# Reshaping a nanobody against a bacterial DUF4325 domain

The target was a bacterial DUF4325 domain-containing protein, and the binder was a nanobody of 113 residues. All structures and binding outcomes here were computed, not measured. Residues are numbered sequentially along each chain, not by an antibody scheme.

Target: MTVYNFAEKFCKAPGPRTENIGPCSGEKFRVEVLEKWFEAGDPIEIDVSDTVLNFGPSFLSEAFGKIAIKFGEKRFYEIIHVSDKGNRNKKLKELIIKHVTIALSKSK

Starting nanobody: DVQLVESGGGLVQPGGSLRLSCAASESAFKGYVMAWYRQGPGEQRELVAVINPQGDTFYADSVKGRFTISRDNAKNMVYLLMSNLRPEDTAVYYCNRHGGGPWGQGTQVTVSS

Backbone model:
């Protein structure tokens, strides 16, 4: 399983919802990273151990919430994995489930 | 094809513990995010806990720190360990795929002194 170190390969910190608001956005992460992994169909393990800020709800909703709506919840968890290292990854696991749940409930 | 059988409910005193079990058909379980729901008297069914195929979990605020969801992927089983039970936890408990589907009969949990 490929390990994707968020700080090294994307940004040291997650940014706002969309790139027009600011850099390192949930939109950019979704379009440039997540959608490509879903199209390829390969599992990815995200590692956020080296990030310098926590993930905000706008980033989580735009990146993970919208991907879950587009590909479905079962497919989402087939592809998206999070590292077991440390508290930042543990919190991200919880936040992903929370925001995917919210997104799927509102996508009617 | 989709079948879910909940068990392990009962009458328990406040502060007590119970372990609920959910036996699922492979078609209801394999690769799915699984969840426990509950419905109290006169209430809507509410999400209690979620577990994805990797074992990552999320809990409703009302049960966080008291309840533990787990799964056995080899046996197609989902569990809910409930600790420090309170009268407001009294409900019929249901397991299902996250987002719902055909519901089982559920298992009654009654917390009363």
């Amino acid at each position: 399983m490929t390990v994707y170190n968020f700080a090294e390969k994307f940004c040291k910190a997650p940014g706002p919802r969309t790139e027009n608001i600011g850099p390192c956005s949930g939109e950019k992460f979704r379009v440039e990273v997540l959608e490509k992994w879903f199209e390829a169909g390969d599992p990815i393990e995200i590692d956020v151990s080296d990030t310098v800020l926590n993930f905000g709800p706008s980033f989580l909703s735009e990146a993970f919430g919208k991907i879950a709506i587009k590909f479905g919840e079962k497919r989402f968890y087939e592809i998206i994995h999070v590292s077991d290292k440390g508290n930042r990854n543990k919190k991200l696991k919880e936040l992903i489930i929370k925001h995917v749940t919210i997104a799927l409930s509102k996508s009617k | 094809d989709v079948q879910l059988v909940e068990s392990g409910g009962g009458l328990v005193q406040p502060g007590g513990s119970l372990r609920l079990s959910c036996a699922a058909s492979e078609s209801a379980f394999k690769g799915y995010v699984m969840a426990w729901y509950r419905q109290g008297p006169g209430e809507q069914r509410e999400l209690v806990a979620v577990i994805n195929p990797q074992g990552d979990t999320f809990y409703a605020d009302s049960v966080k720190g008291r309840f533990t969801i787990s799964r056995d992927n080899a046996k197609n089983m989902v569990y809910l360990l409930m600790s420090n039970l309170r009268p407001e936890d009294t409900a019929v408990y249901y397991c299902n795929r996250h987002g719902g589907g055909p519901w089982g009969q559920g298992t009654q949990v009654t917390v009363s002194s």

The nanobody began against a largely helical surface. In CDR1, Tyr32 lay on target Lys74, and Val33 on target Glu73 and Tyr77. In CDR2, Asn52 and Pro53 also rested on target Tyr77, while Gln54 hydrogen-bonded to that residue's backbone and to target His81. Binder Val50 and Phe58 covered target Ile97, with Phe58 extending to target Lys98. Salt bridges joined binder Asp56 to target Lys93, and framework Lys64 to target Glu94. From CDR3, His98 hydrogen-bonded to target Glu73 and Thr101.

Each trial mutated the best design so far, called the template, and was compared with it.

## Trial 1: D56G and T57I

With D56G and T57I in CDR2, predicted affinity fell. Glycine gave up the salt bridge and packing that Asp56 had made with target Lys93, while binder position 57 stayed peripheral. The salt bridge from binder Lys64 to target Glu94 also disappeared. Lost charge pairing was a plausible cause, though this trial could not separate the mutations. Neither was kept.

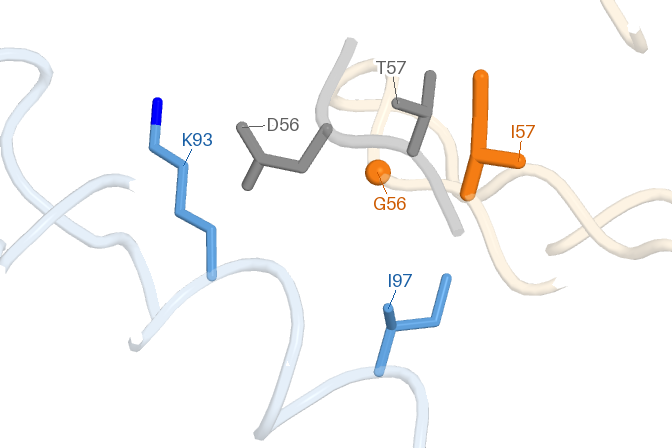
D56G and T57I near target Lys93 and Ile97, with old side chains gray, new ones orange and target residues blue. In every panel, a dashed line is a polar contact in that particular model; the text follows the consensus of the predictions, so the two can differ.

## Trial 2: H98N

H98N in CDR3 was predicted to make the nanobody a more potent binder. Asparagine retained histidine's hydrogen bonds to target Glu73 and Thr101 but no longer packed against Thr101. A compact amide may have fitted this polar spot more easily than a ring, although no new contact accounted for the gain. H98N entered the template.

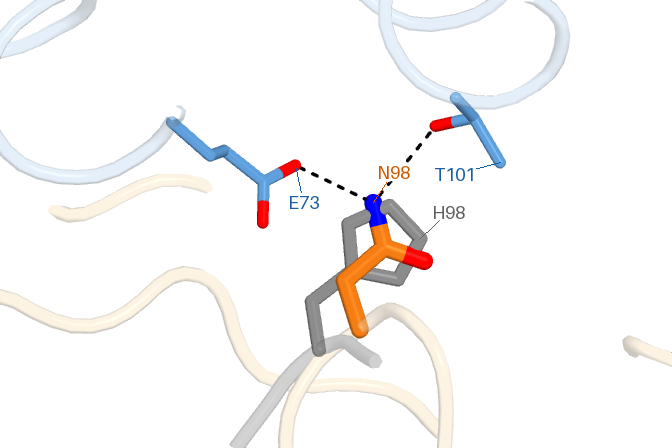
H98N with target Glu73 and Thr101.

## Trial 3: V50L

For the V50L variant, the computed strength of binding shrank. The longer CDR2 side chain touched target Thr101 as well as Ile97, but binder Phe58 lost its hold on Ile97. Despite some new contacts elsewhere, leucine may have crowded a patch that valine shared comfortably. Val50 stayed.

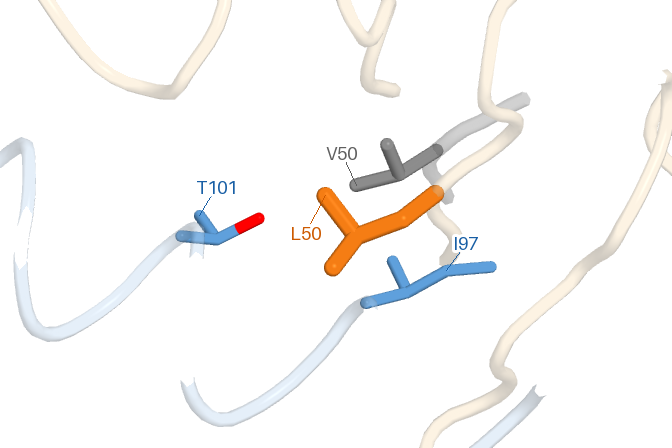
V50L with target Ile97 and Thr101.

## Trial 4: G100K

Put simply, G100K left the modelled binder sticking about as tightly as before. This CDR3 glycine had made no lasting contact, and lysine merely brought a positive charge near target Lys108, without finding a partner. The template was unchanged.

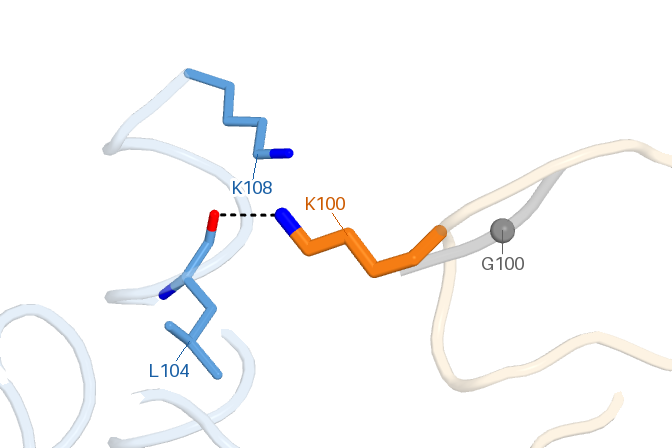
G100K with target Leu104 and Lys108.

## Trial 5: V33A and G100K

Following V33A and G100K, the nanobody was predicted to bind more strongly. Ala33 still touched target Tyr77, but exchanged valine's packing on target Glu73 for a hydrogen bond from its own backbone. Binder Lys100 now lay against target Ser105 and hydrogen-bonded to the backbone of target Ser107, although binder Asn98 lost its hydrogen bonds.

Since G100K alone had been neutral, V33A made the difference in this setting, perhaps by letting the loops settle so that the lysine could engage. Both joined the template.

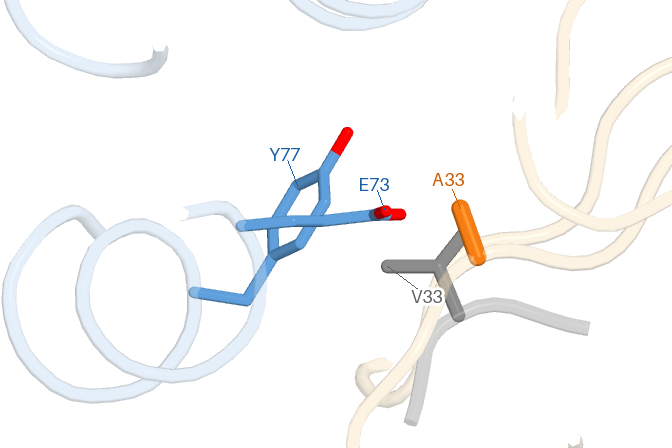
V33A with target Glu73 and Tyr77.

## Trial 6: P53S

With P53S included, the binder was expected to underperform the template. Proline's ring had rested on target Tyr77, which serine only grazed. The change probably cost both a nonpolar contact and some stiffness in CDR2, and Pro53 was retained.

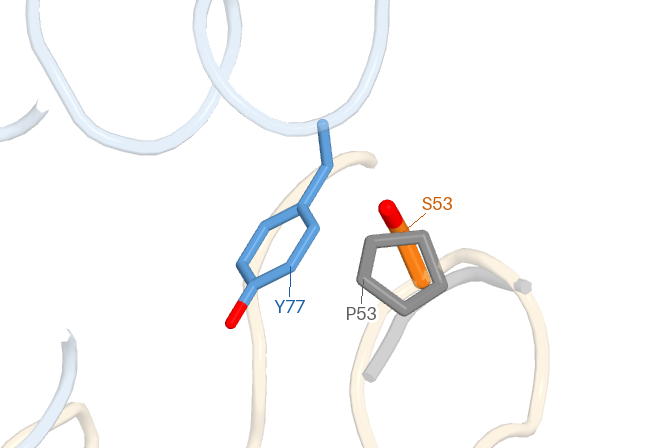
P53S with target Tyr77.

## Trial 7: A33Y and N52L

With A33Y and N52L, predicted affinity dropped sharply. Binder Tyr33 reached across target Glu73, Thr101 and Leu104, but alanine's backbone hydrogen bond and Tyr77 contact were gone. Binder Leu52 touched target Tyr77 and Ile97, as asparagine had. Nearby, binder Pro53 left Tyr77, and binder Gln54 lost its bonds to the target backbone at Tyr77 and Ile80. Added bulk seemed to have displaced CDR2, though neither mutation could be singled out. Both were dropped.

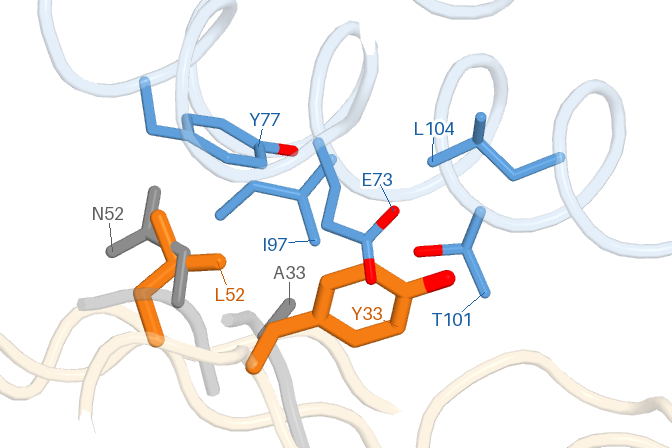
A33Y and N52L with target Glu73, Tyr77, Ile97, Thr101 and Leu104.

## Trial 8: K100M

K100M rendered the binder much less potent in the prediction. Methionine, similar in reach but uncharged, lost lysine's contacts with target Ser105 and the Ser107 backbone and only brushed target Lys108. Binder Asn98 regained its hydrogen bonds without rescuing the result. Lysine's amino group thus appeared important in this template, and it stayed.

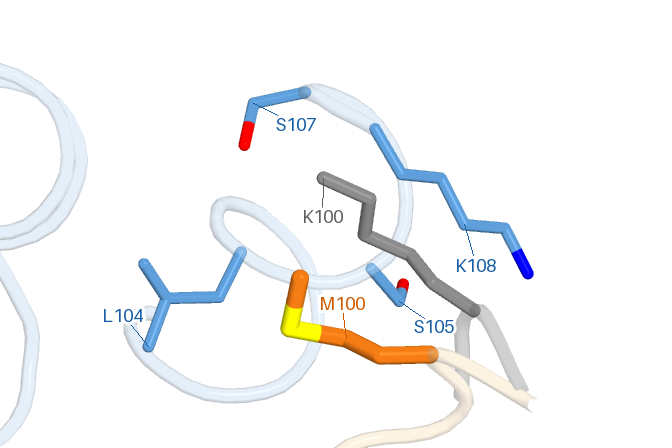
K100M with target Leu104, Ser105, Ser107 and Lys108.

## Trial 9: K100R

For the K100R variant, predicted binding weakened. Arginine preserved the charge but lay against target Leu104, abandoning target Ser105 and the Ser107 backbone. Charge alone was apparently insufficient, and the broad guanidinium group may have fitted less well than lysine's small tip. The mutation was rejected.

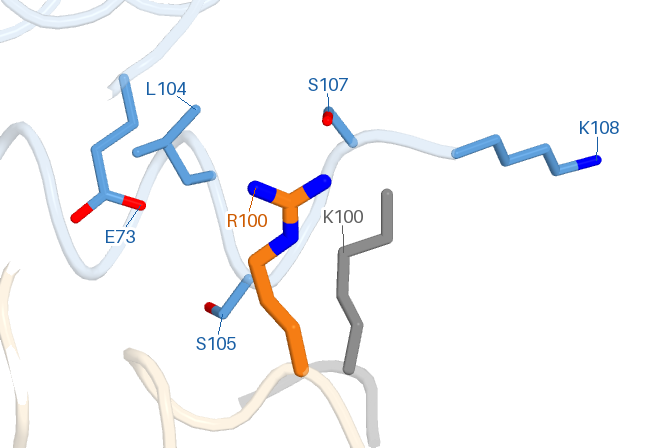
K100R with target Glu73, Leu104, Ser105, Ser107 and Lys108.

## Trial 10: G99Y and K100R

Together, G99Y and K100R made the modelled binder stick less tightly. Binder Tyr99 packed against target Ser105, which glycine had only skimmed. Binder Arg100 did reach the target Ser107 backbone this time, but still lacked lysine's Ser105 contact. Arginine had already been unfavorable alone, so tyrosine's own effect was unclear. Neither was carried forward.

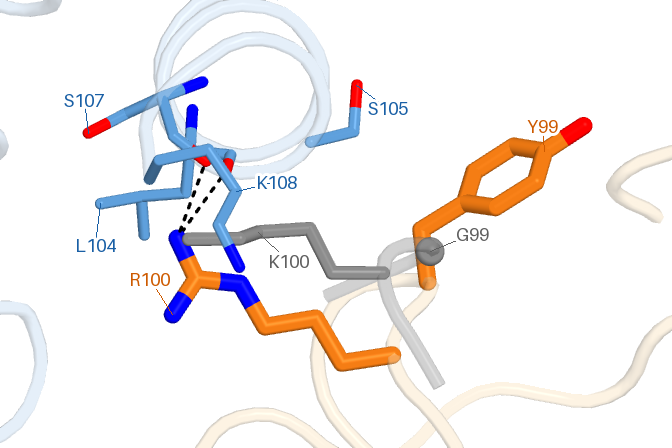
G99Y and K100R with target Leu104, Ser105, Ser107 and Lys108.

## Trial 11: Y32L and P53L

Following Y32L and P53L, the nanobody was predicted to bind far more weakly. Binder Leu32 kept tyrosine's contact with target Glu73 but lost target Lys74, and binder Leu53 had no stable contact at all. Binder Ala33 and Gln54 also gave up interactions with target Tyr77. Hydrophobicity seemed a poor substitute for the shapes of the original rings, though the blame could not be divided. The template stood.

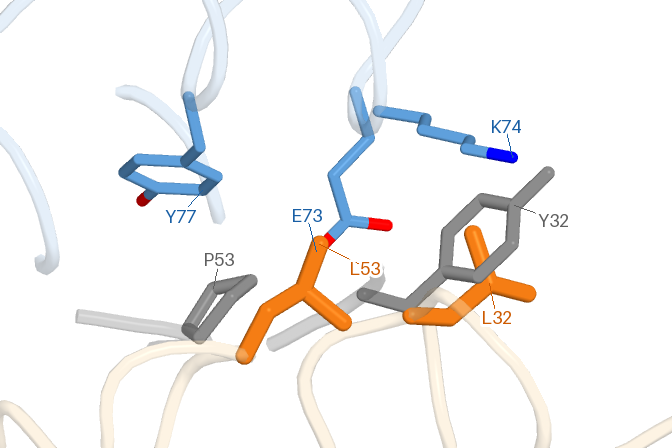
Y32L and P53L with target Glu73, Lys74 and Tyr77.

## Trial 12: F58R and G99S

Carrying F58R and G99S, the binder was expected to fall short of the template. Binder Arg58 still lay on target Ile97 and Lys98, but placed a positive charge beside that lysine where phenylalanine had been neutral. Binder Ser99, like glycine, hardly met target Ser105, and binder Lys100 stopped packing there. Repulsion was a likely contributor, but neither mutation was tested alone. Both were discarded.

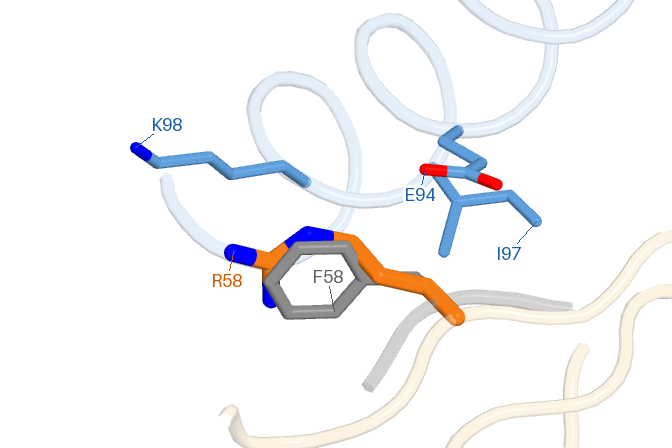
F58R with target Glu94, Ile97 and Lys98.

## Trial 13: T57I

With T57I alone, predicted affinity stayed about where it was. Threonine and isoleucine alike sat at the fringe of target Glu94 and Ile97. This pointed to D56G as the likely cause of the loss in trial 1, although the template had since changed. Thr57 remained.

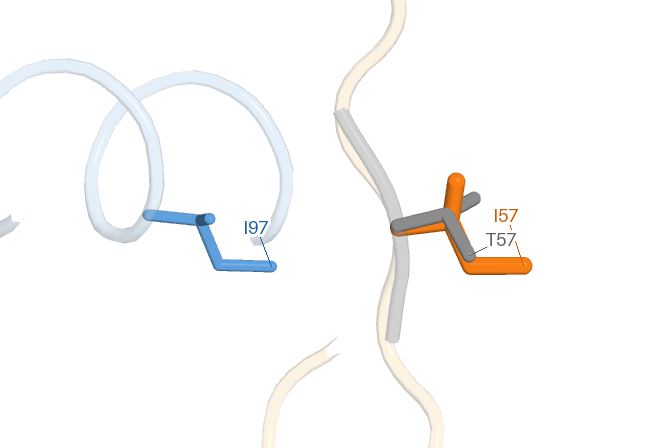
T57I with target Ile97.

## Trial 14: D56K

D56K was predicted to leave the binder far less potent. The reversal replaced the salt bridge to target Lys93 with a close approach of like charges. Binder Lys56 found a new salt bridge with target Asp84, but that apparently could not compensate. Asp56 was kept.

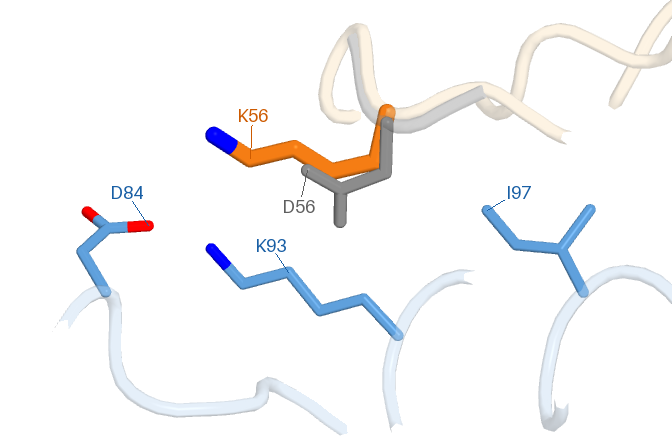
D56K with target Asp84, Lys93 and Ile97.

## Trial 15: R97Q

For the R97Q variant, the computed strength of binding held roughly steady. This CDR3 arginine had made only glancing contact with target Glu73, as did glutamine, so there was no salt bridge to lose. Binder Asn98 gained packing on target Leu104 without evident benefit, and the template was unchanged.

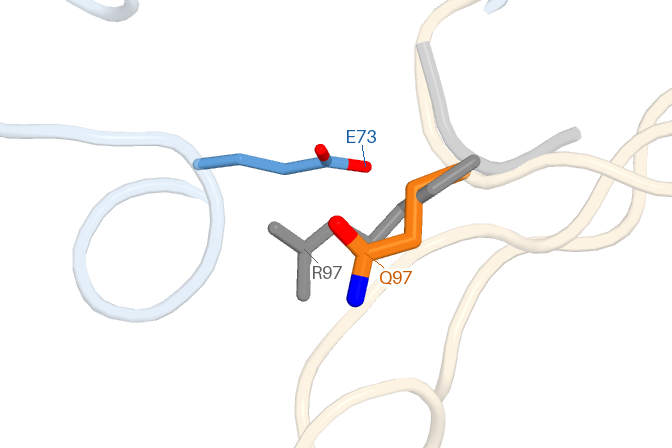
R97Q with target Glu73.

## Trial 16: D56E and N98L

Put simply, D56E and N98L greatly loosened the predicted grip. Binder Glu56 preserved the salt bridge to target Lys93. Binder Leu98 packed on target Thr101 and Leu104 and made a backbone hydrogen bond to target Ser105, where asparagine had touched only lightly. The contacts did not explain the loss. Either the longer acid or a nonpolar group near target Glu73 might have fitted poorly, and neither was adopted.

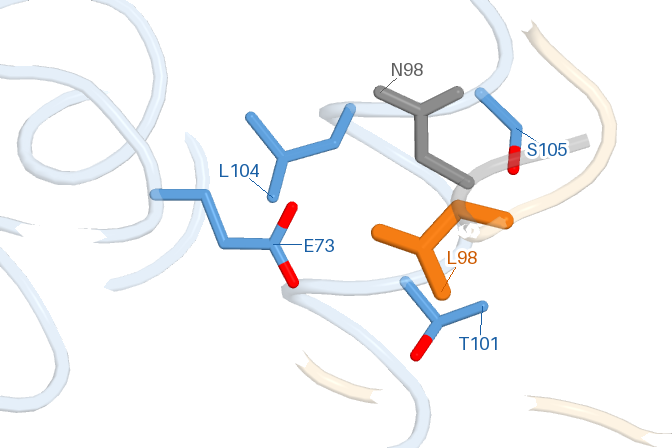
N98L with target Glu73, Thr101, Leu104 and Ser105.

## Trial 17: G101E

Following G101E in CDR3, the nanobody was predicted to bind more strongly. Neither glycine nor glutamate made lasting contact with the target, but binder Asn98 recovered its hydrogen bond to target Glu73 and packed on target Leu104. The benefit was presumably indirect, perhaps from a less flexible loop or from negative charge facing a lysine-rich surface. G101E entered the template.

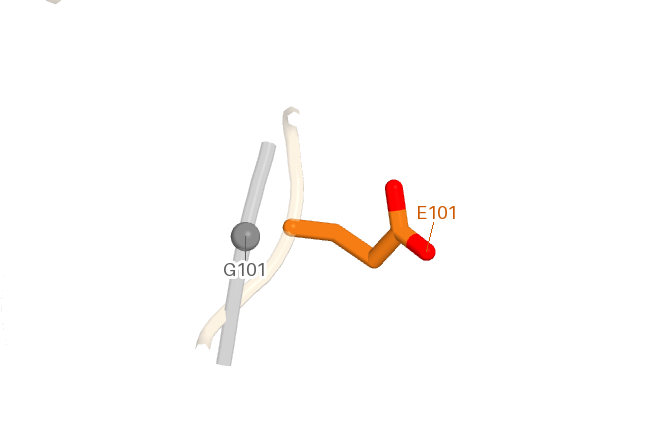
G101E, with no target residue close enough to be drawn.

## Trial 18: P53K

With P53K in place, the binder was expected to trail the template by a wide margin. Lysine traded proline's packing on target Tyr77 for a salt bridge to target Glu78. Binder Asn52 meanwhile lost target Ile97, and binder Gln54 lost its bond to the target Ile80 backbone. As with serine, removing proline seemed to weaken the seating of CDR2, so Pro53 stayed.

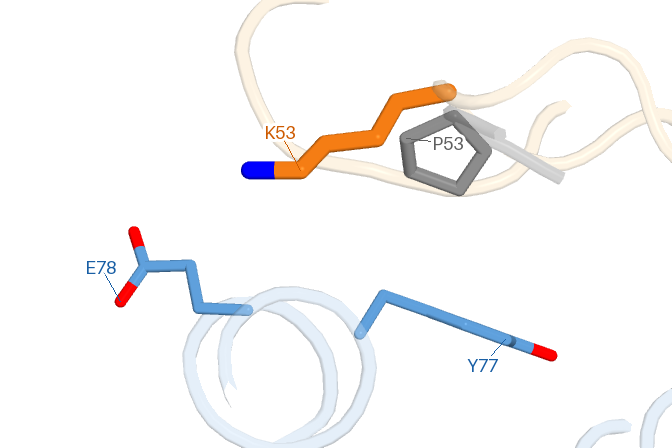
P53K with target Tyr77 and Glu78.

## The final design

The best design came from trial 17 and carried V33A, H98N, G100K and G101E. It was predicted to bind far better than the start, with a confidently modelled interface.

Final nanobody: DVQLVESGGGLVQPGGSLRLSCAASESAFKGYAMAWYRQGPGEQRELVAVINPQGDTFYADSVKGRFTISRDNAKNMVYLLMSNLRPEDTAVYYCNRNGKEPWGQGTQVTVSS

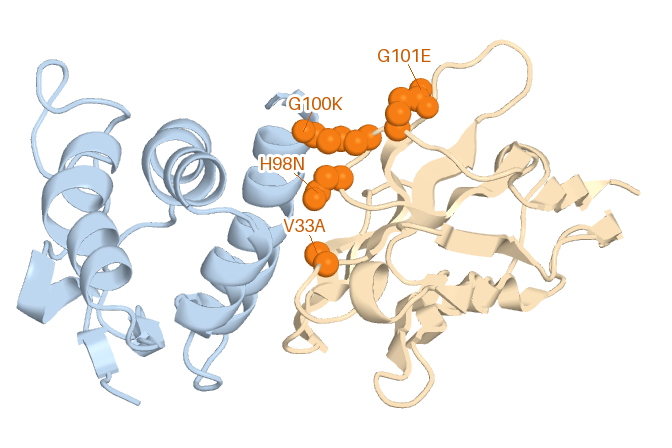
The final complex, with the target pale blue, the binder pale orange and side chains that differ from the start as orange spheres.

## What this target wants from a binder

The predictions favored a close fit around target Glu73, Lys74 and Tyr77, supplied by binder Tyr32, a small Ala33, Asn52 and Pro53, with binder Gln54 hydrogen-bonding to the target backbone and His81. Over target Ile97, they preferred the binder's compact Val50 and aromatic Phe58. Target Lys93 called for an acid at binder position 56, and every variant lacking aspartate there fared worse.

In CDR3, they favored a small polar Asn98 facing target Glu73, and Lys100, alongside Ala33, reaching the backbone of target Leu104 and Ser107. Binder Glu101 helped without direct contact, while binder positions 57 and 97 tolerated the substitutions tried.

The changes to avoid, on these predictions, were replacing the binder's Pro53 or Lys100, adding bulk around its positions 33, 50 and 52, and placing positive charge beside target Lys93 or Lys98. New contacts generally failed to pay when they came at the expense of these established ones.